# Side-chain replacements in a minibinder against a HicA family toxin

The target was a bacterial HicA family toxin from a type II toxin-antitoxin system.

Target sequence: MKLPRSLSGADLVAALKRLGYQQTRQAGSHVRMTLSFPRQAHLTVPLARAIPTGTLAALIKDAATHLDTTVEDVLSKIR

Starting minibinder: SAREEAIGKVFNRFGLLVNNTMDAGSEEYSRETGGRELQFTPRAQARLNKIADEGFASILAAKSVAEARRVKEREFARYYKAYQEELAKALSQ

Computed backbone of the complex, before any changes:
């Protein structure tokens, strides 16, 4: 999996919205993104200027699982 | 790395617990007040935000997945307690 060198939380939130997630909560500098279809699932996105690589990898893999798609498909919607 | 990614999953799990606490608190407040929306004072909200942010940061600072899981449990207990305290204050208004 080839991750972006740096991705902000805001960019990831925007990408997740394009994938069908909605922001449903915020806890400090972290937002909950919720997918309702194909089933309810949640991600927590740090609003950092650069998301740590391990956290980003976990989020992208979880998003691919939630959406029943590939990591590559999720990555194509970012940027 | 595989370790960094696993810690990222612990991070996401912590966020789930925090957000579920917020959902449960909003539901309780609405039930007890006949439908009012829970809104903490700025001071209470700042307290809760700080605790949440410190919890997320502590998980990311862990040097192993096992440590991250222990830190998650400790930091969620801290957040949950603070949240219930502020909810009780809001309900007593």
């Amino acid at each position: 999996m080839k991750l972006p060198r740096s991705l902000s939380g805001a960019d990831l939130v925007a990408a997740l919205k394009r994938l069908g997630y909605q922001q449903t909560r915020q806890a400090g500098s972290h937002v909950r993104m919720t997918l309702s279809f194909p089933r309810q699932a949640h991600l927590t996105v740090p609003l950092a200027r650069a998301i740590p690589t391990g956290t980003l990898a976990a989020l992208i893999k979880d998003a691919a699982t939630h959406l029943d798609t590939t990591v590559e498909d999720v990555l194509s919607k970012i940027r | 790395s595989a370790r960094e990614e696993a810690i990222g999953k612990v991070f996401n799990r912590f966020g789930l617990l925090v957000n579920n606490t917020m959902d449960a608190g909003s539901e309780e407040y609405s039930r007890e007040t006949g439908g009012r929306e829970l809104q903490f004072t700025p001071r209470a909200q700042a307290r809760l935000n700080k605790i949440a942010d410190e919890g997320f940061a502590s998980i990311l600072a862990a040097k192993s997945v096992a440590e991250a899981r222990r830190v998650k449990e400790r930091e969620f207990a801290r957040y949950y307690k603070a949240y219930q305290e502020e909810l009780a204050k809001a309900l007593s208004q």

All structures were predicted, and every binding outcome was inferred from them without measurement.

## 1. M22D

The predicted effect of M22D on binding was a large loss. In the binder's first helix, Met22 had lain against target Arg25 and hydrogen-bonded to it through its own backbone. Asp22 kept that bond and exchanged the packing for a salt bridge. Despite new contacts from binder Leu16 and Asn20, binder Ser26, Asp53 and Phe56 each lost an interaction, suggesting that the short carboxylate unsettled the wider interface.

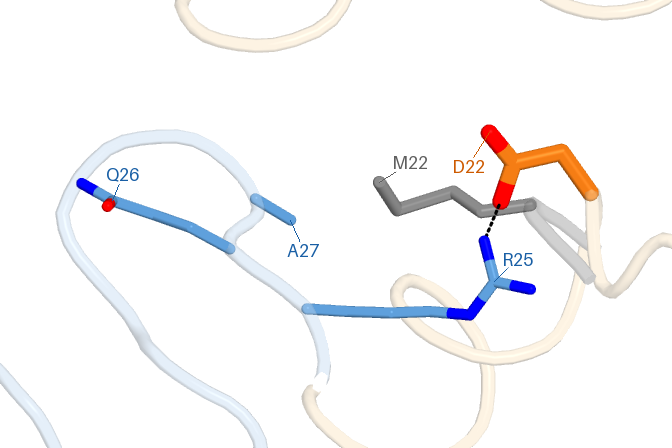
M22D beside target Arg25, Gln26 and Ala27, with the old side chain gray, the new one orange and target residues blue. Each close-up shows one of several predicted models, with close polar atoms joined by dashes; only those that persist from model to model count as bonds in the text.

## 2. N49D

N49D was predicted to bind more tightly than the starting design and became the parent. Like the asparagine before it, Asp49 in the second helix rested against target loop residue Gly28 and hydrogen-bonded to its backbone. A carboxylate may be the better acceptor there, although the unchanged contacts did not explain the gain.

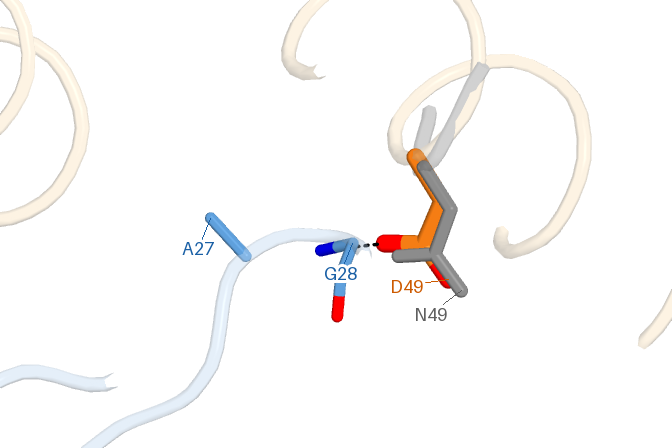
N49D with target Ala27 and Gly28.

## 3. E4D

The replacement E4D loosened the binder's modelled grip. Both side chains, near the start of the first helix, only grazed target Gly54 and Thr55. Aspartate's lower helix propensity was a possible cause, but the contacts offered none.

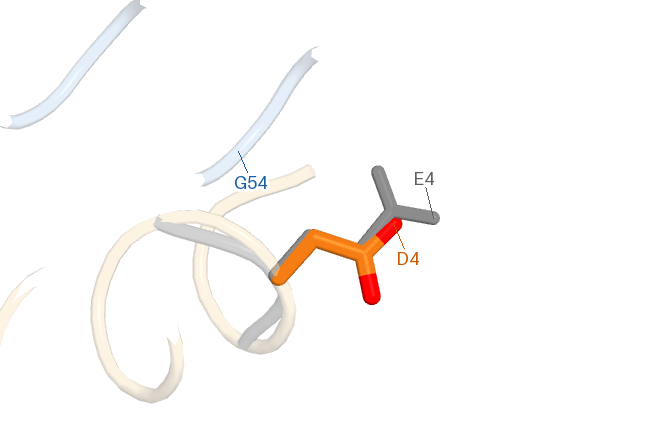
E4D near target Gly54.

## 4. K9R

K9R lowered the predicted affinity. Lys9 in the first helix had merely brushed target Ala58, whereas Arg9 formed a salt bridge with Asp62 on the same target helix, and binder Leu16 gained contact with target His42. These additions left the loss unexplained.

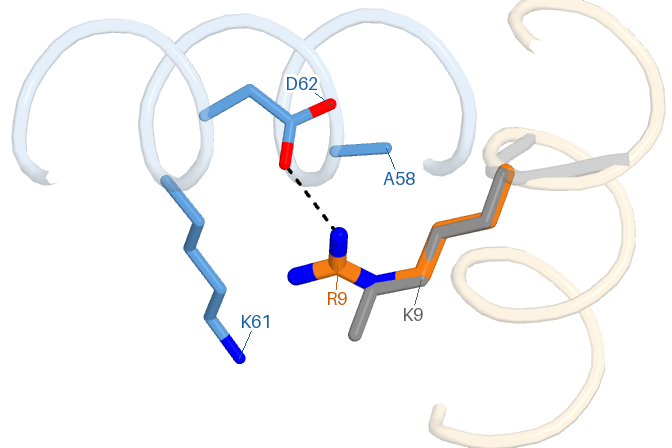
K9R with target Ala58, Lys61 and Asp62.

## 5. E4F+S26D+D53S

For E4F+S26D+D53S, the computed outcome was a severe loss, and the binder could not be placed reliably. In the parent, Glu4 was peripheral, Ser26 hydrogen-bonded to target Arg25, and Asp53 in the second helix lay against target Gly28 while hydrogen-bonding to Ser29 and His30. Shortening Asp53 plausibly broke this network, though the mutant did not isolate that effect.

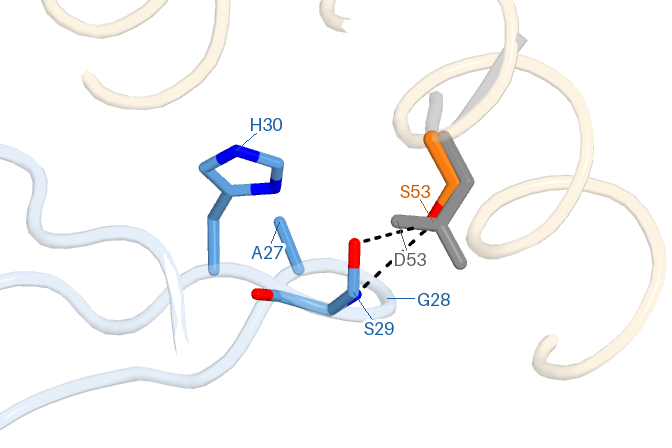
D53S with target Ala27, Gly28, Ser29 and His30.

## 6. E4W+E5S+F11M

E4W+E5S+F11M was predicted to bind far more loosely than the parent and yielded no trustworthy complex. Besides adding bulk at position 4, it removed Glu5, which had lain along target Ala57, Ala58 and Lys61 and paired with the lysine's charge. It also removed the Phe11 ring from target His30, Pro46 and Thr55. Any of these changes could have contributed.

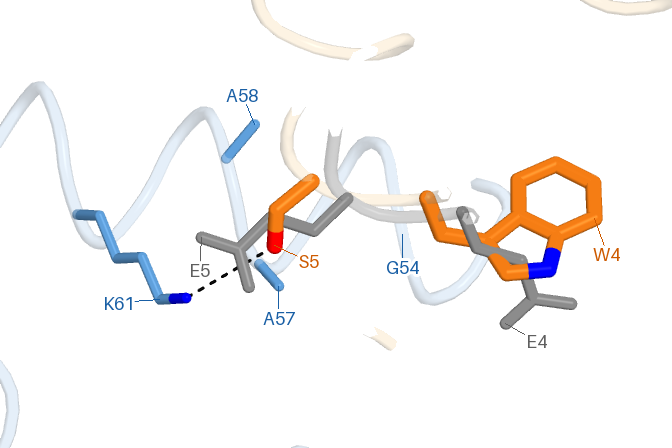
E5S and E4W with target Gly54, Ala57, Ala58 and Lys61.

## 7. N19F+M22Q+E28R

N19F+M22Q+E28R greatly tightened the modelled grip, and all three first-helix replacements were carried forward. In the parent, Asn19 had rested only on target Arg32. Phe19 spread across the target's strands, meeting Arg25, Gln26, Ala27, Val31, Arg32 and Thr44, a surface whose backbone and aliphatic segments could suit a flat ring. Gln22 stayed against target Arg25, trading the backbone bond to that residue for a hydrogen bond to the Gln26 backbone. Neither Glu28 nor Arg28 engaged the target consistently. The individual contributions were not separated.

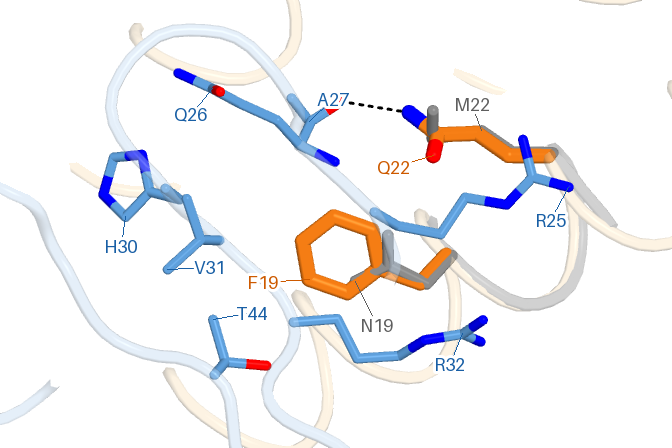
N19F and M22Q with target Arg25 to Ala27, His30 to Arg32, and Thr44.

## 8. F19Y+Q22M+D49E

F19Y+Q22M+D49E sharply reduced the predicted affinity. Tyr19 retained the ring contacts and added hydrogen bonds to the backbone of target His30 and Val31. Met22 regained its backbone bond to target Arg25 and reached Ala27, but gave up the Gln26 bond. The longer Glu49 touched target Gly28 without hydrogen-bonding to it. The new bonds apparently did not compensate, although no single replacement could be blamed.

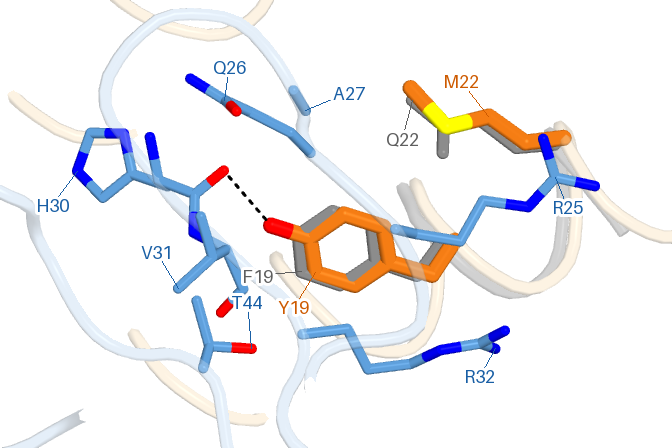
F19Y and Q22M with target Arg25 to Ala27, His30 to Arg32, and Thr44.

## 9. E4K

The binding prediction for E4K was essentially unchanged, and the parent was retained. Lys4 skimmed target Gly54 and Thr55 as glutamate had. Tolerance of a charge reversal suggested that the earlier aspartate penalty arose from something other than charge.

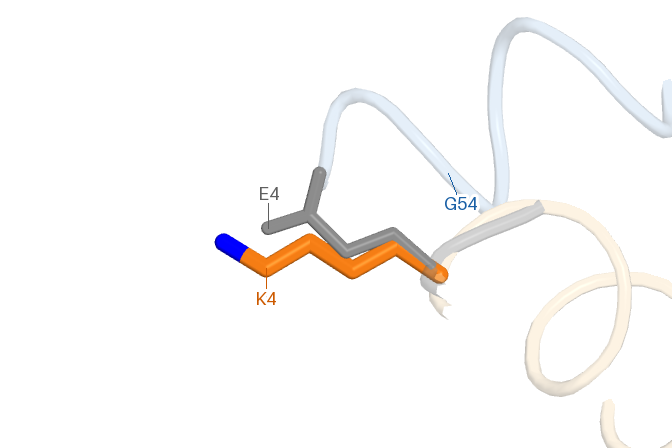
E4K near target Gly54.

## 10. F56L

F56L was expected to bind much more weakly than the parent. Phe56 in the second helix had spanned target His30 and Thr44, whereas Leu56 reached only His30. Binder Gln22 also lost its bond to the target Gln26 backbone. Hydrophobicity alone seemed insufficient without the ring's reach.

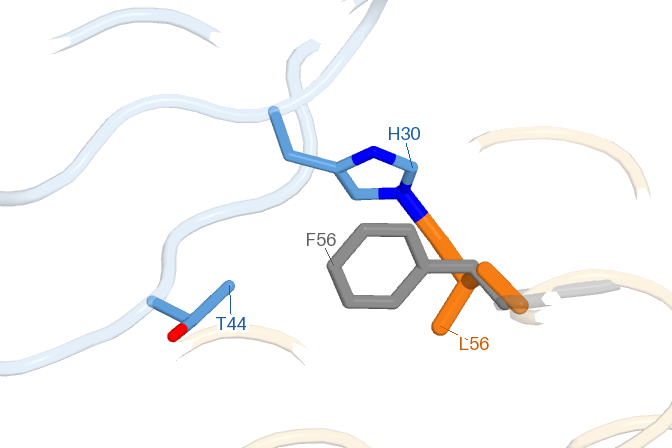
F56L with target His30 and Thr44.

## 11. N12Q

N12Q strengthened the binder's predicted hold, and this mutant became the parent. Asn12 in the first helix had leaned on target Leu59. Gln12 instead lay against target Thr44 and hydrogen-bonded to its backbone. The extra methylene probably brought the amide within reach of that strand.

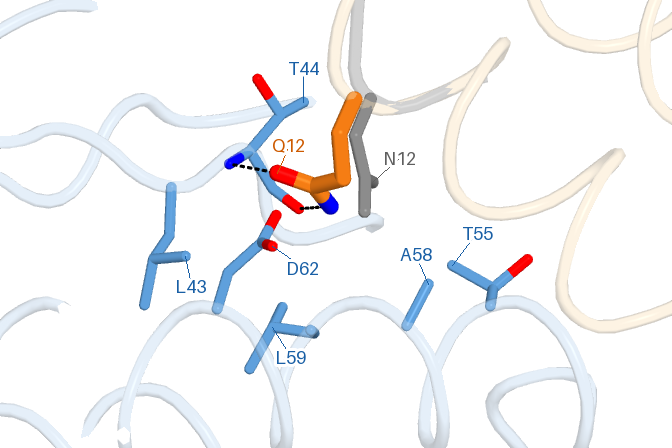
N12Q with target Leu43, Thr44, Leu59 and Asp62.

## 12. K9E+F19I+D53S

K9E+F19I+D53S lowered the computed affinity considerably. Glu9 remained marginal beside target Ala58. Ile19 met only target Arg32 and His42, abandoning most of the surface covered by the ring, and Ser53 lost the hydrogen bonds to target Ser29 and His30. Binder Gln22, Ser26 and Asp49 also lost hydrogen bonds. Despite added packing by binder Phe11 and Gln12, the hold around the target's Gly28 loop appeared to have slackened.

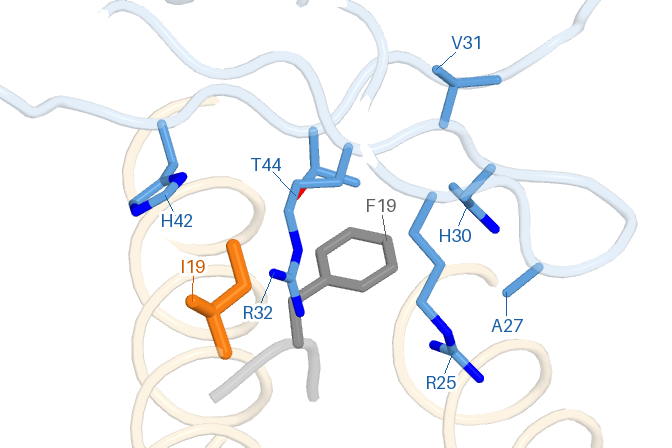
F19I with target Arg25, Ala27, Arg32, His42 and Thr44.

## 13. K9I+F11Y+F19Y

The predicted result of K9I+F11Y+F19Y was a loss. Ile9, like lysine, hardly reached target Ala58. Both tyrosines preserved the ring contacts, with Tyr11 adding a hydrogen bond to target His30 and Tyr19 bonding to the His30 and Val31 backbone. Binder Gln12 gained target Leu59, while binder Glu5 left Ala58. The contacts gave no clear explanation, though burying hydroxyls may have cost more than their bonds returned.

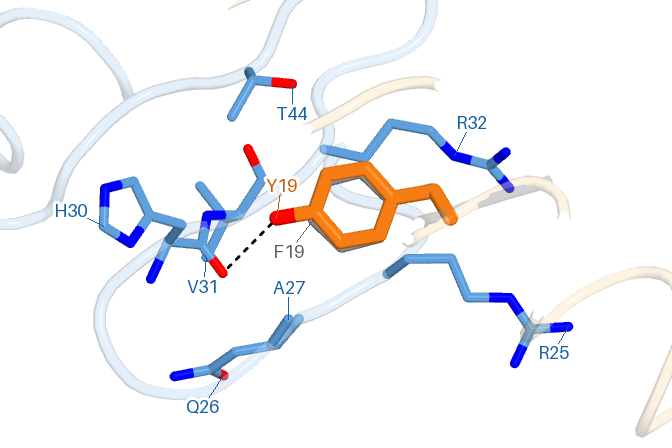
F19Y with target Arg25 to Ala27, His30 to Arg32, and Thr44.

## 14. Q12K+L16H+D23Q

Q12K+L16H+D23Q was modelled as far weaker than the parent. Lys12 left target Thr44 for Ala58, Lys61 and a salt bridge with Asp62. Further along the first helix, His16 lost leucine's contact with target His42, and neutral Gln23 gave up aspartate's salt bridges to target Arg25 and Arg32. Binder Glu5 and Ser26 also lost contacts. Together the replacements seemed to draw this helix away from the target's strands.

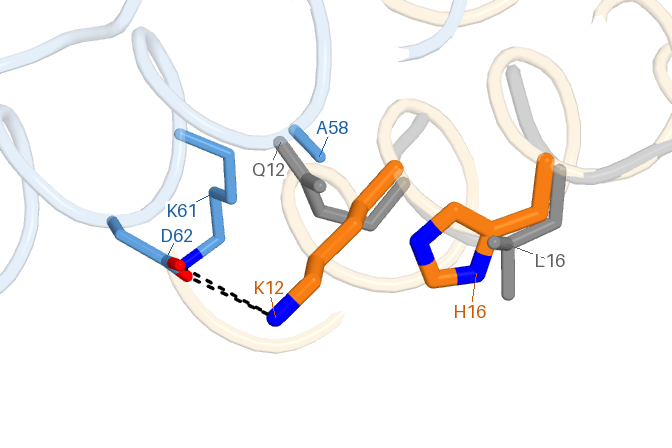
Q12K and L16H with target Ala58, Lys61 and Asp62, the parent being overlaid on the mutant's pose.

## 15. L16Y+F19L+D49F

With L16Y+F19L+D49F, the predicted grip loosened greatly. Tyr16 exchanged contact with target His42 for a hydrogen bond from its own backbone to Arg32. Leu19 fell short of target Val31 and Thr44. Phe49 covered target Gln26 to Gly28 but could not supply aspartate's hydrogen bond. Scattered new contacts elsewhere apparently did not offset these combined losses.

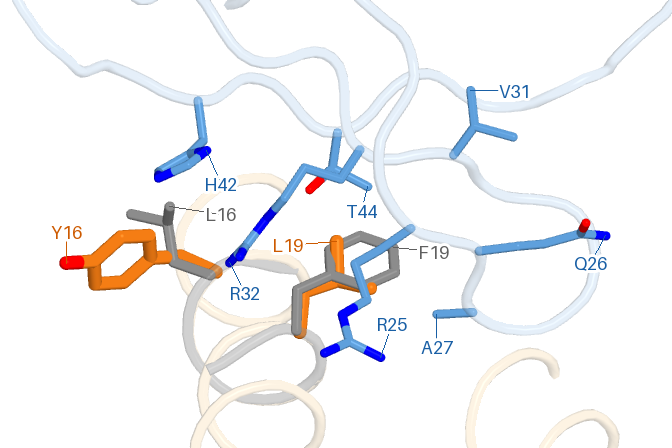
F19L and L16Y with target Arg25 to Ala27, Val31, Arg32, His42 and Thr44.

## 16. F11Y+L16V+V18A

F11Y+L16V+V18A caused a steep fall in expected affinity. Tyr11 again hydrogen-bonded to target His30, this time losing Pro46. The shorter Val16 left target His42 and only grazed Thr44, while Ala18 lost valine's faint contact with target Ala27. Thinner nonpolar packing along the first helix was a plausible shared cause, despite gains at binder Gln12 and Ala52.

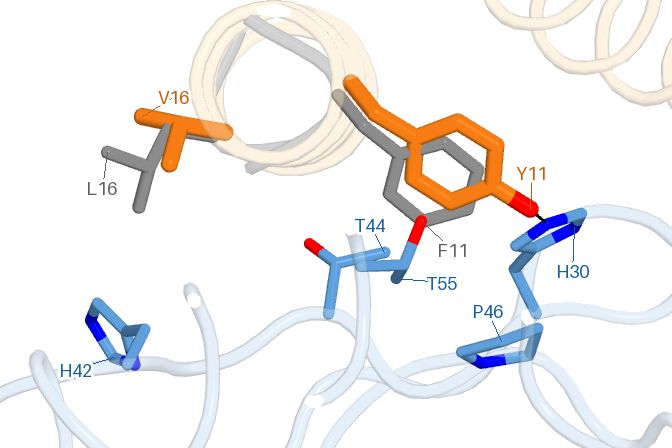
F11Y and L16V with target His30, His42, Thr44, Pro46 and Thr55.

## 17. D53L

D53L was computed to be a major loss, with no dependable binding geometry. Leucine is close to aspartate in size, but its side chain cannot hydrogen-bond to target Ser29 or His30. This single replacement supported the inference that the loop needs a well-placed polar partner, consistent with both Ser53 mutants.

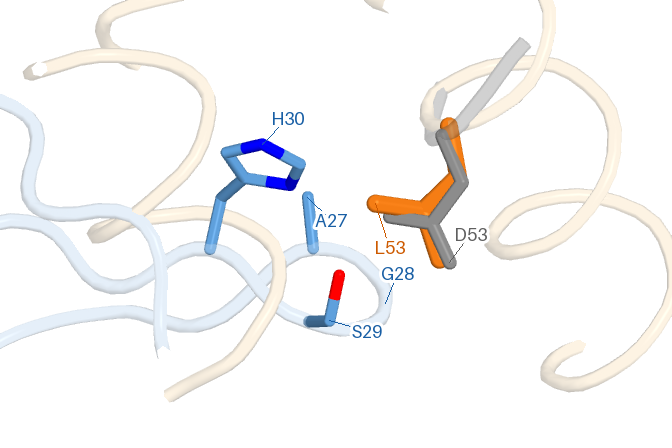
D53L with target Ala27 to His30, the mutant being overlaid on the parent's pose.

## 18. Q12S+F56E+L60S

Q12S+F56E+L60S was predicted to be much looser than the parent. Ser12 was seemingly too short to bond to the target Thr44 backbone. Glu56 hydrogen-bonded to target His30 but lost Thr44, and Ser60 relinquished leucine's light contact with target Pro52 and Thr55. Binder Gln22 lost its Gln26 bond and binder Asp53 its His30 bond, the latter perhaps through competition between the carboxylates.

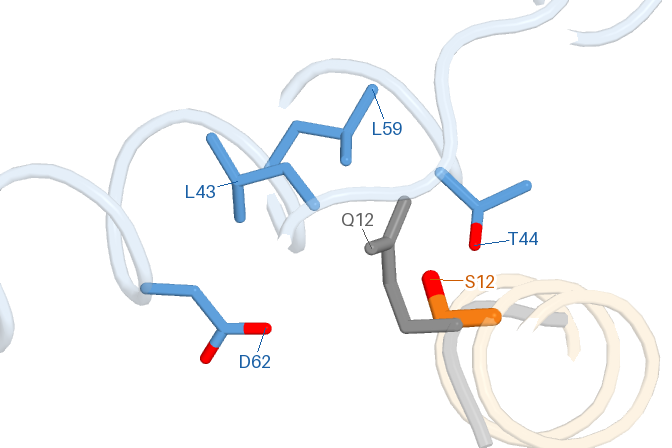
Q12S with target Leu43, Thr44, Leu59 and Asp62.

## 19. F56V

F56V weakened the modelled hold. Like leucine, Val56 kept target His30 and lost Thr44, again pointing to the value of the ring. Binder Phe11 took up contact with Thr44, which may explain why the penalty was milder than with leucine.

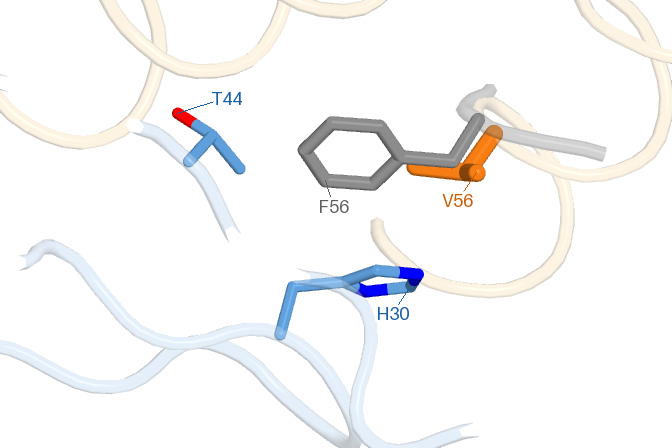
F56V with target His30 and Thr44.

## The best design and the target's preferences

The best design was the mutant from section 11, carrying N12Q+N19F+M22Q+E28R+N49D. It had a confidently modelled interface and was predicted to bind far better than the starting minibinder.

Final sequence: SAREEAIGKVFQRFGLLVFNTQDAGSERYSRETGGRELQFTPRAQARLDKIADEGFASILAAKSVAEARRVKEREFARYYKAYQEELAKALSQ

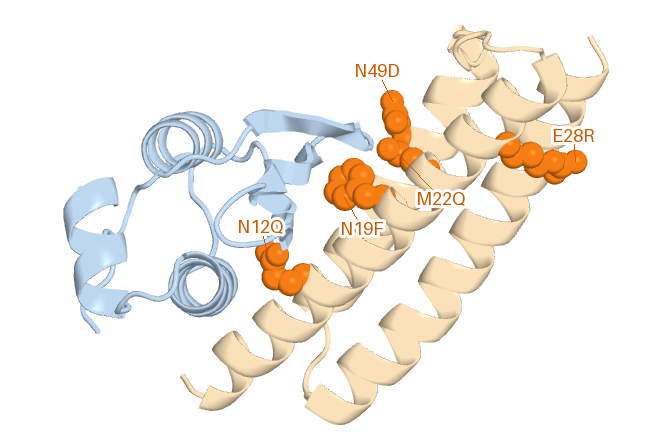
The final complex, with the target pale blue, the binder pale orange and side chains that differ from the start as orange spheres.

The predictions favored phenylalanine at binder position 56, spanning target His30 and Thr44, and at 19, across the target's strands. Binder Phe11 against target His30, Pro46 and Thr55, and Leu16 against His42, completed the nonpolar contacts. Support for positions 11, 16 and 19 came only from combined replacements.

Among polar residues, the models favored aspartates at binder positions 49 and 53 for the target's Gly28 to His30 segment, and glutamine at 12 for the Thr44 backbone. The best design also paired binder Gln22 with the target Gln26 backbone, Asp23 with Arg25 and Arg32, Ser26 with Arg25, and Glu5 with Lys61.

The predictions argued against smaller aliphatic residues in place of the rings, leucine at 53, and aspartate at 4 or, in the starting design, at 22. No mutant with tyrosine at 11 or 19, or with a new salt bridge to target Asp62, improved predicted binding.